# Replacements in a minibinder against a Cytophagales cyclic nucleotide-binding protein

Target, a cyclic nucleotide-binding protein from Cytophagales: MFNIFKKTYNHEERTLFDFMRRGILFSKLTDDELSKFTPHLHLRHYTKGEVIFFRDDPSQALYLISRGIVTLNIDIEDKFEDLVHLKATDTFGDNAILEGTNRPYNAVCFSDHADVYVIPQAVIHNIFEENNKIKAKMMTSMAEIYDRFTGHLFRAYKESFGFFDLGRAFMPF

Starting binder: MSEKKQFKLMKLVYDKLREAGLLPSGQGSIILSADKNGKAEVKGIVKDDPFYDKEEVEERQKEIDKFLEEIKDIPEIKEIKK

In silico complex, binder last:
């Protein structure tokens, strides 16, 4: 029996909400708040070596890994540096939440297959315009992600004394 | 062809597609790969892309396939394949 003030969700919806909350970015959202995003999750399938996005492209979508492994790397001149291997529940391309940003890294399918949800920036911004609490929660989560990244970067710099490898800054372990 | 050369080829092809105005506006919604023989492919604009309907995706895919055939032997690509 439904209460007029309580929305209920089926098993598939609750499973997806629980999956989304396992990552940092969506971890603070309720089922109702997540339900604003789930109609707009677009699943994409990649095979090994396929490029999801290139560094310096406009950041216009957020990505959430459903399964498989995605590598983030940086290409400078003839050098490539793997920053991190991301797995299910991880997000990447997070700076698409901010306006006017570009991709800070390349994203490439590392596993034989990867399934990735895509959330367009316009969807995120529309949801934020209608839901200040969602915006506050997700911006807090984003700040926590970047605080961790900054901490790892400074640790890598301290270990290198002078020069540091950006790939090491992105590898927290 | 090494994985690094495959990546450089994909980046070059992607940049050529952008210069030609063939990339989706506002979204990087193509699936780009390169094989060990140095052939780059767009395996498709993502079919459930929120910015394209199915008819537009199919037409854009044809334009991309034609463009890739036109550029397959340009000097920049040949240099990467060395």
């Amino acid at each position: 029996m439904f209460n007029i003030f309580k929305k209920t969700y089926n098993h598939e919806e609750r499973t997806l909400f629980d999956f989304m909350r396992r990552g940092i970015l969506f971890s603070k959202l309720t089922d109702d708040e997540l339900s604003k995003f789930t109609p707009h999750l677009h699943l994409r399938h990649y095979t090994k070596g396929e490029v999801i996005f290139f560094r310096d492209d406009p950041s216009q979508a957020l990505y959430l890994i459903s399964r498989g492994i995605v590598t983030l790397n940086i290409d400078i001149e003839d050098k490539f540096e793997d920053l991190v291997h991301l797995k299910a529940t991880d997000t990447f391309g997070d700076n698409a939440i901010l306006e006017g940003t570009n991709r800070p890294y390349n994203a490439v399918c590392f596993s034989d297959h990867a399934d990735v949800y895509v959330i367009p920036q316009a969807v995120i911004h529309n949801i934020f315009e209608e839901n200040n609490k969602i915006k506050a929660k997700m911006m807090t989560s984003m700040a926590e992600i970047y605080d961790r990244f900054t901490g790892h970067l400074f640790r890598a710099y301290k270990e290198s004394f002078g020069f540091f490898d950006l790939g090491r800054a992105f590898m927290p372990f | 062809m090494s994985e690094k050369k495959q990546f450089k080829l994909m980046k070059l092809v992607y940049d050529k597609l952008r210069e030609a105005g063939l990339l989706p506006s506002g979204q990087g919604s193509i699936i780009l790969s390169a094989d060990k023989n140095g052939k780059a492919e767009v395996k498709g604009i993502v079919k459930d892309d929120p910015f394209y309907d199915k008819e537009e995706v199919e037409e854009r895919q044809k334009e991309i396939d034609k463009f890739l055939e036109e550029i397959k032997d340009i000097p920049e690509i040949k240099e990467i394949k060395k």

All structures and changes in binding were computed, and none was checked by measurement.

## Round 1: Y14R/S33K

In the binder's first helix, Tyr14 contacted target Phe54 and hydrogen-bonded to Asp57; strand residue Ser33 touched target Glu50. With Y14R/S33K, predicted binding stayed about level, and the starting design remained the current lead. Arg14 kept the Phe54 contact and formed a salt bridge with Asp57, while Lys33 added a hydrogen bond to target Thr47. Similar contacts had apparently been exchanged.

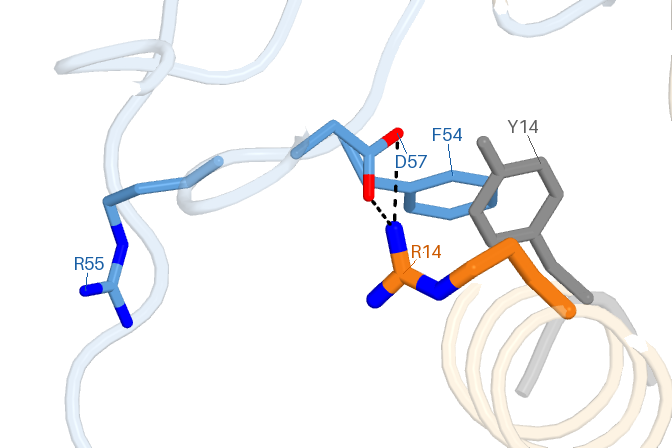
Y14R near target Phe54, Arg55 and Asp57, with the old side chain gray, the new orange and target residues blue. The close-ups each come from a single predicted structure, whose polar contacts are dashed; the text goes by what most predictions agree on, which may be fewer bonds.

## Round 2: F7L/S29E/V46Y

Helical Phe7 contacted target Val51, Phe54, Asp75, Phe80, Asn106 and Val108, while strand residues Ser29 and Val46 met target Arg44. Under F7L/S29E/V46Y, the modelled interaction was essentially unaffected, and the lead stood. Leu7 retained only Phe80 and Val108, Tyr46 stayed against Arg44, and Glu29 reached target Tyr63 and Arg103. The new polar contacts may have offset the reduced packing.

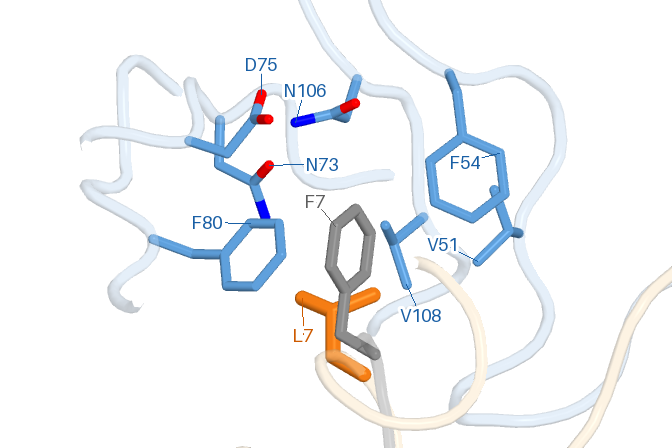
F7L among target Val51, Phe54, Asp75, Phe80, Asn106 and Val108.

## Round 3: K8F/I30L

Helical Lys8 formed a salt bridge with target Asp78, and strand residue Ile30 grazed target Val51. K8F/I30L improved predicted binding and became the current lead. Phe8 lay against target Asp78, Lys79 and Phe80, Leu30 remained marginal, and binder Lys11 paired with target Asp75. Broader helix packing may have helped, although neither replacement was tested alone.

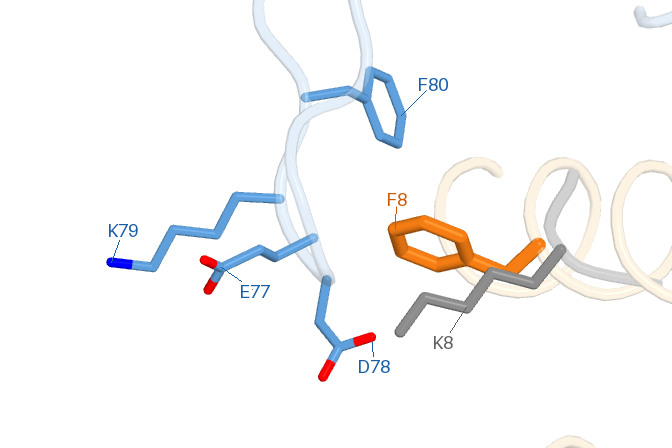
K8F beside target Glu77, Asp78, Lys79 and Phe80.

## Round 4: K4L/D49E

Helical Lys4 rested on target Phe80, and loop residue Asp49 formed a salt bridge with target Arg44. Against the current lead, K4L/D49E was predicted to be far worse and was discarded. No reliable binding arrangement emerged, leaving no contacts to explain the result.

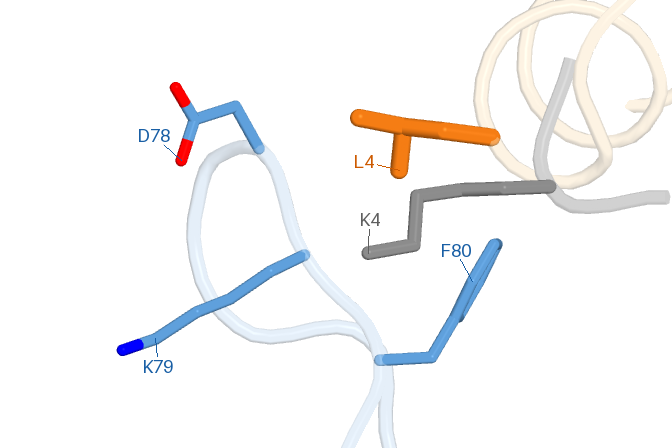
K4L near target Asp78, Lys79 and Phe80.

## Round 5: K4L/G26D/A34E

Lys4 contacted target Phe80, whereas loop Gly26 and strand Ala34 had no stable partner. When K4L/G26D/A34E was applied, predicted binding rose sharply, and the variant took the lead.

The binder shifted on the target. Asp26 formed a salt bridge with target Arg103 and hydrogen-bonded to Tyr63 and the backbones of Gln60 and Ala61, while its own backbone bonded to Arg44. Leu4 covered target Asp78, Lys79 and Phe80; Glu34 made no lasting contact. A short carboxylate suits such a cluster of hydrogen-bond donors, making Asp26 a plausible, though not isolated, contributor.

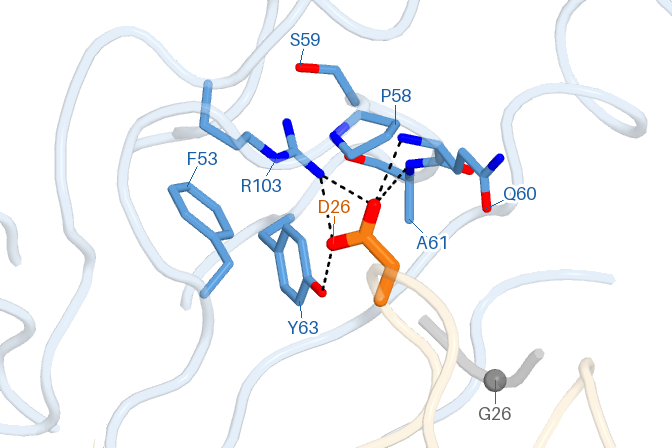
G26D near target Gln60, Ala61, Tyr63 and Arg103, with the old binder superposed on the variant.

## Round 6: L4D/I45V

Leu4 covered target Asp78, Lys79 and Phe80, and Ile45 in the binder's second strand brushed target Glu50. Under L4D/I45V, the computed interaction was disfavoured, and the lead was kept. Asp4 touched only Lys79, while Val45 stayed peripheral. A carboxylate was probably a poor substitute for leucine beside an aromatic ring and the acidic Asp78.

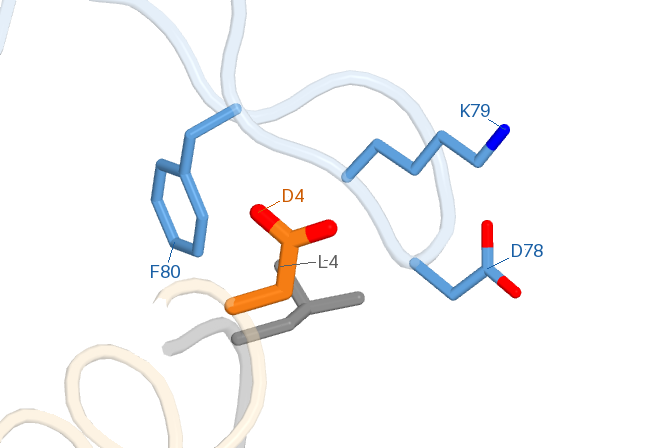
L4D beside target Asp78, Lys79 and Phe80.

## Round 7: S29G/P50L/F51D

Ser29 lay against target Tyr46 and hydrogen-bonded to Glu50. In a binder loop, Pro50 contacted target His42, Val118 and Pro120, and Phe51 also met Pro120. S29G/P50L/F51D severely impaired predicted binding and was dropped. No dependable complex was obtained. Lost backbone rigidity, a missing hydroxyl or charge beside a nonpolar patch could each have contributed.

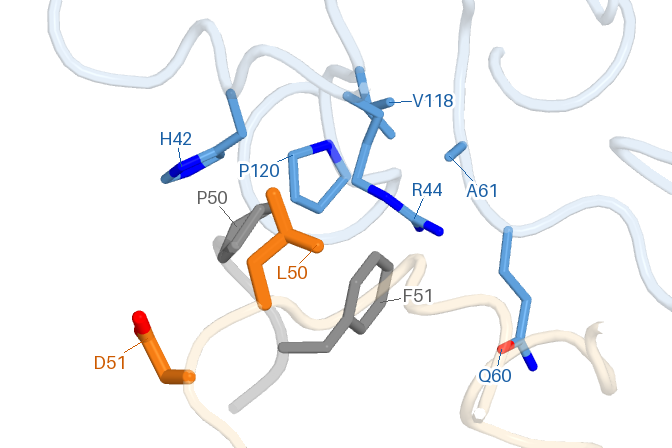
P50L and F51D near target His42, Val118 and Pro120.

## Round 8: K47Y/P50S

Loop residue Lys47 lay along target Arg44 and Tyr46, hydrogen-bonded to the His45 backbone and paired with Glu50. Pro50 sat on target His42, Val118 and Pro120. Relative to the current lead, K47Y/P50S was computed to be much worse and was rejected. The binder again lacked a credible placement. Tyrosine could not supply lysine's charge, and serine may have loosened the loop.

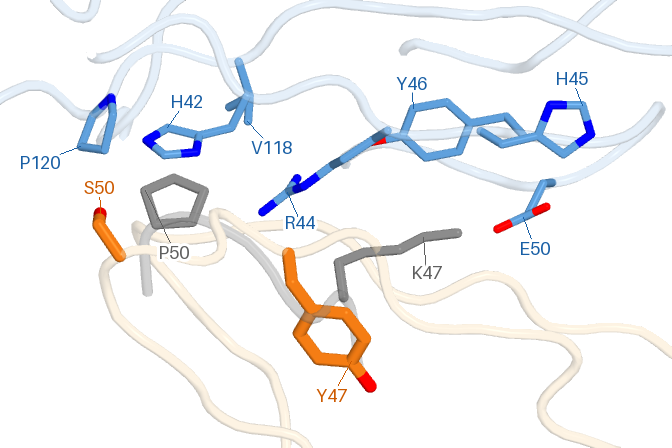
K47Y and P50S near target His42, Arg44, Tyr46, Glu50, Val118 and Pro120, with the variant superposed on the earlier design.

## Round 9: F8K/S25P

Phe8 by now only skimmed target Glu77, and loop residue Ser25 touched target Pro58 and hydrogen-bonded to its backbone. With F8K/S25P, predicted binding went up, and this became the current lead. Lys8 restored the salt bridge with target Asp78, and Pro25 nestled against Asp57, Pro58 and Gln60. Proline may also have stiffened the loop next to Asp26, but the replacements were not separated.

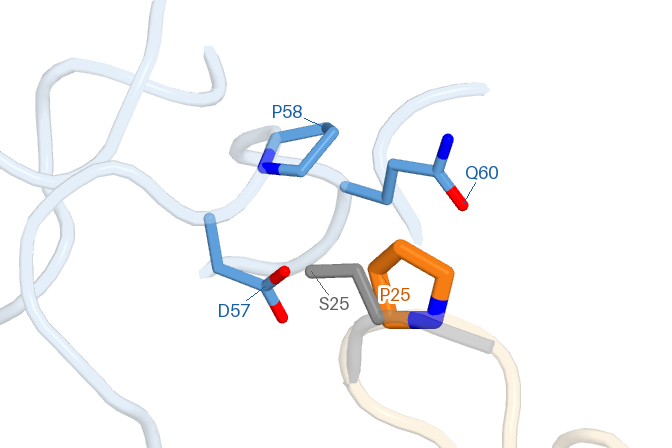
S25P beside target Asp57, Pro58 and Gln60.

## Round 10: R18K/S29L

Helical Arg18 paired with target Asp57, and Ser29 engaged target Tyr46 and Glu50. Under R18K/S29L, the modelled interaction was strongly disfavoured, so the lead stood. Lys18 preserved the salt bridge, but Leu29 hardly reached target Glu50 or Val51, and binder Pro25 and Asp26 lost some packing. Removal of the small hydrogen-bonding serine seemed the likelier cause.

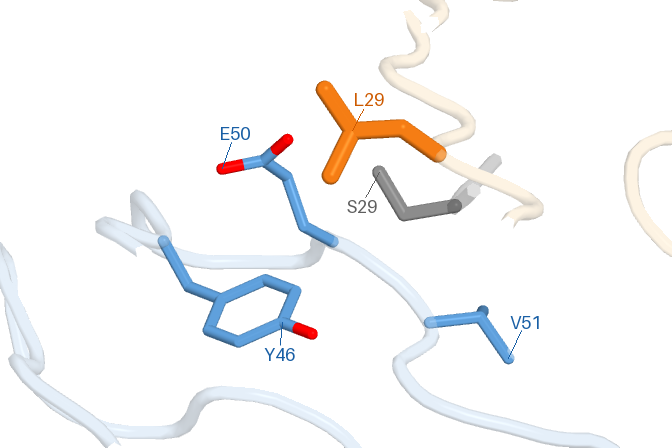
S29L near target Tyr46, Glu50 and Val51.

## Round 11: R18L/L30A/D49N

Arg18 paired with target Asp57. Leu30 now shared a backbone hydrogen bond with target Val51 and contacted Phe54, while Asp49 touched target His42 and bonded through its backbone to Arg44. R18L/L30A/D49N greatly weakened predicted binding and was set aside. Leu18 scarcely met Asp57, and neither Ala30 nor Asn49 held a contact. Losses at separate sites probably compounded.

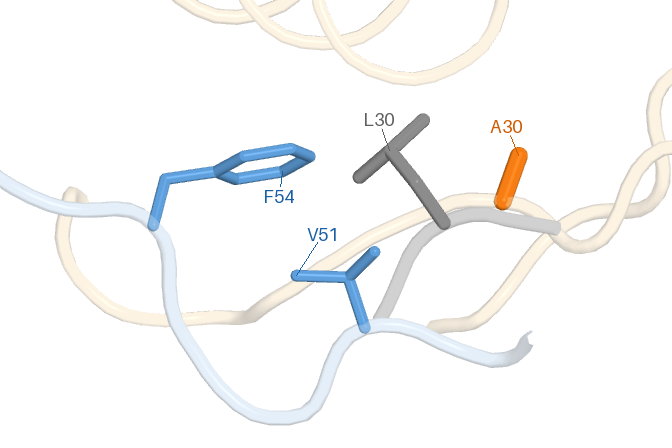
L30A near target Val51 and Phe54.

## Round 12: M10Q/L30Y

Helical Met10 and strand Leu30 both engaged target Val51 and Phe54. Compared with the current lead, M10Q/L30Y was predicted to be far worse and was not retained. The binder moved: Gln10 hydrogen-bonded to the backbones of target Gly49 and Val51, Tyr30 had no stable partner, and Pro25 left its site. This hydrophobic patch appeared to prefer medium-sized nonpolar side chains.

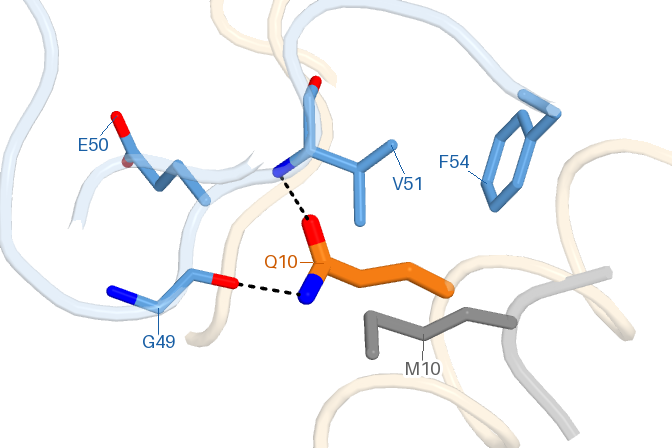
M10Q near target Gly49, Glu50, Val51 and Phe54.

## Round 13: K8E/D49E

Lys8 paired with target Asp78, and Asp49 met target His42 and Arg44. When K8E/D49E was applied, predicted binding stayed roughly flat, leaving the lead unchanged. Glu8 lost contact, whereas Glu49 kept its predecessor's contacts and added a hydrogen bond to His42. Either the salt bridge mattered little or the new bond compensated. Both replacements from round 4 had thus been tolerated in other combinations.

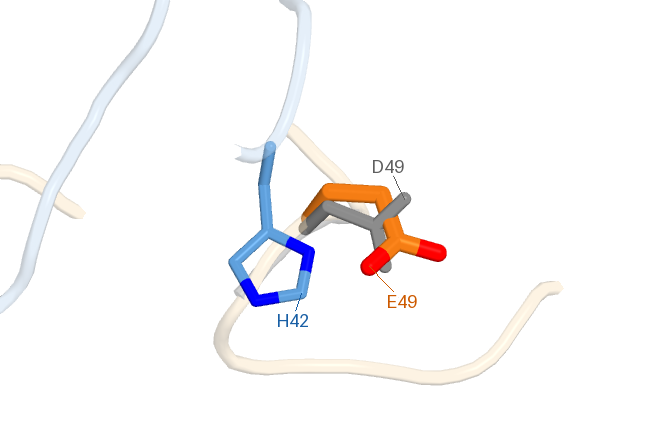
D49E beside target His42.

## Round 14: P25M/S29Y

Pro25 contacted target Asp57, Pro58 and Gln60, and Ser29 engaged target Tyr46 and Glu50. Under P25M/S29Y, the computed interaction was heavily disfavoured, and the variant was dropped. Met25 retained only Gln60, Tyr29 touched Glu50 without a hydrogen bond, and part of the Asp26 network disappeared. Larger side chains on either side may have unseated that aspartate.

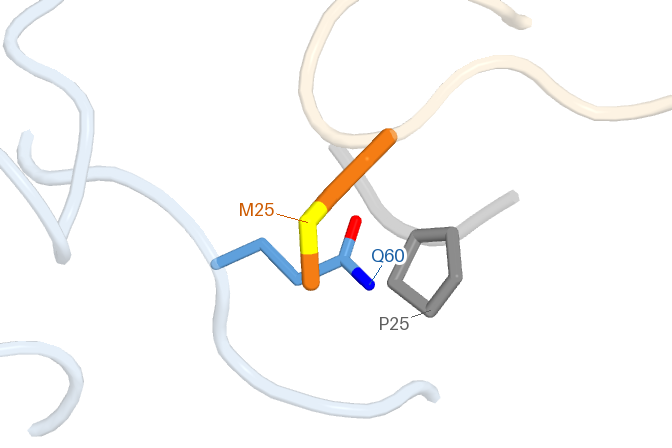
P25M near target Gln60, with the old binder superposed on the variant.

## Round 15: M10L/D26N/I31P

Met10 contacted target Val51 and Phe54, Asp26 held its network around target Tyr63 and Arg103, and strand residue Ile31 touched target Glu50. M10L/D26N/I31P sharply reduced predicted binding and was rejected. The binder shifted, and the new residues made only glancing contacts. Asparagine could not form the Arg103 salt bridge, and proline may have distorted the strand, so the cause remained ambiguous.

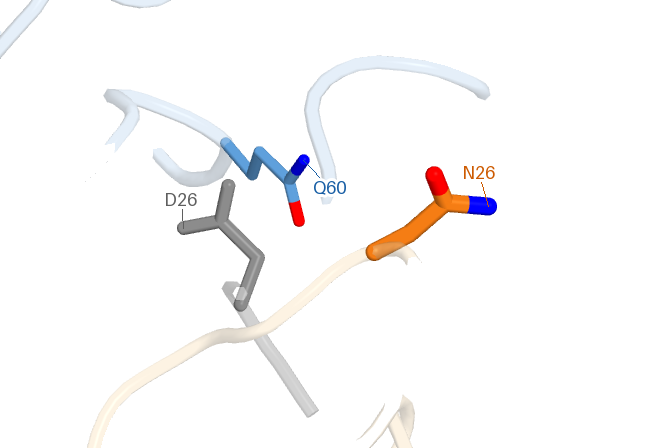
D26N near target Gln60, with the old binder superposed on the variant.

## Round 16: F7D/G28V/D49Y

Phe7 contacted target Phe54, Asp75, Phe80 and Asn106, strand residue Gly28 grazed target Ile52, and Asp49 met target His42 and Arg44. Against the current lead, F7D/G28V/D49Y was predicted to be about equivalent and was not adopted. Asp7 lay against target Lys79 and hydrogen-bonded to the Phe80 backbone, Val28 stayed marginal, and Tyr49 added a hydrogen bond to His42. These bonds may have balanced the lost aromatic packing.

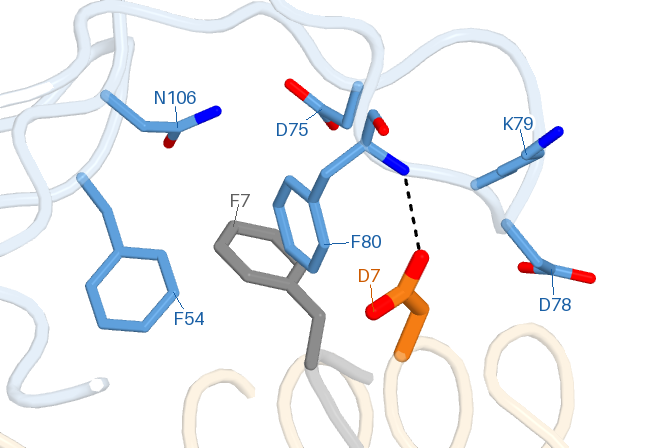
F7D among target Phe54, Asp75, Lys79, Phe80 and Asn106.

## Round 17: E3I/S29D/K47M

Helical Glu3 brushed target Phe80, while Ser29 and Lys47 both engaged target Tyr46 and Glu50. With E3I/S29D/K47M, predicted binding fell steeply, and the lead was kept. Ile3 remained peripheral, Asp29 bonded instead to target Tyr63, and Met47 only skimmed target Arg44. Adding an acid and removing a base near Glu50 probably worked against that site.

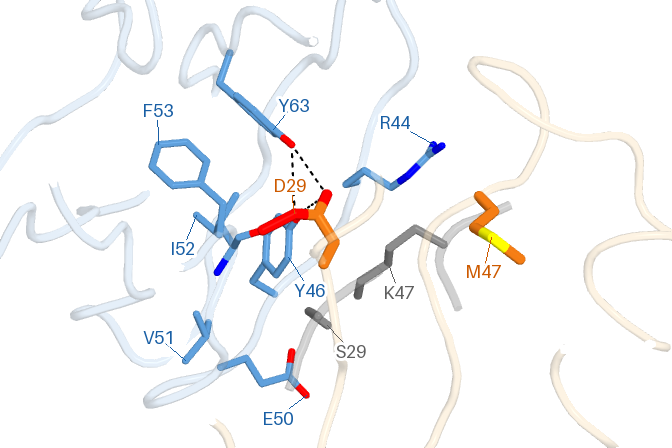
S29D and K47M near target Arg44, Tyr46, Glu50 and Tyr63.

## Final design

The best design came from round 9. It carried K4L/S25P/G26D/I30L/A34E, with Lys8 restored, and was predicted to bind far better than the starting design, through a confidently modelled interface.

Final binder: MSELKQFKLMKLVYDKLREAGLLPPDQGSLILSEDKNGKAEVKGIVKDDPFYDKEEVEERQKEIDKFLEEIKDIPEIKEIKK

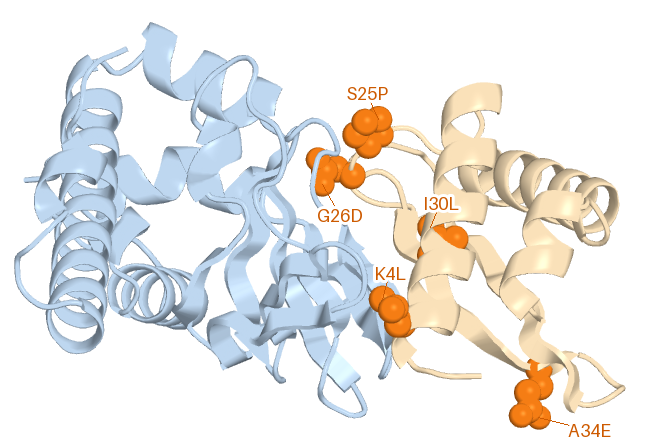
The whole final complex, with the target pale blue, the binder pale orange and side chains differing from the start as orange spheres.

## What the predictions favor

Although replacements were only tested in groups, the predictions favored a binder loop with rigid Pro25 against target Pro58 and acidic Asp26 among target Gln60, Ala61, Tyr63 and Arg103. Target Glu50 was best served by small, polar Ser29 and cationic Lys47. Nonpolar side chains were favored at Met10 and Leu30 over target Val51 and Phe54, at Leu4 beside target Phe80, and at Pro50 and Phe51 near target Pro120. Target Asp57 kept a basic partner at binder position 18.

Binder positions 7, 8, 14 and 49 accepted some varied chemistry. The predictions argued against an acid at position 4, loss of charge at 26 or 47, alanine or tyrosine at 30, and replacing Pro50. Once Asp26 was present, every variant that replaced Ser29 was predicted to bind far worse.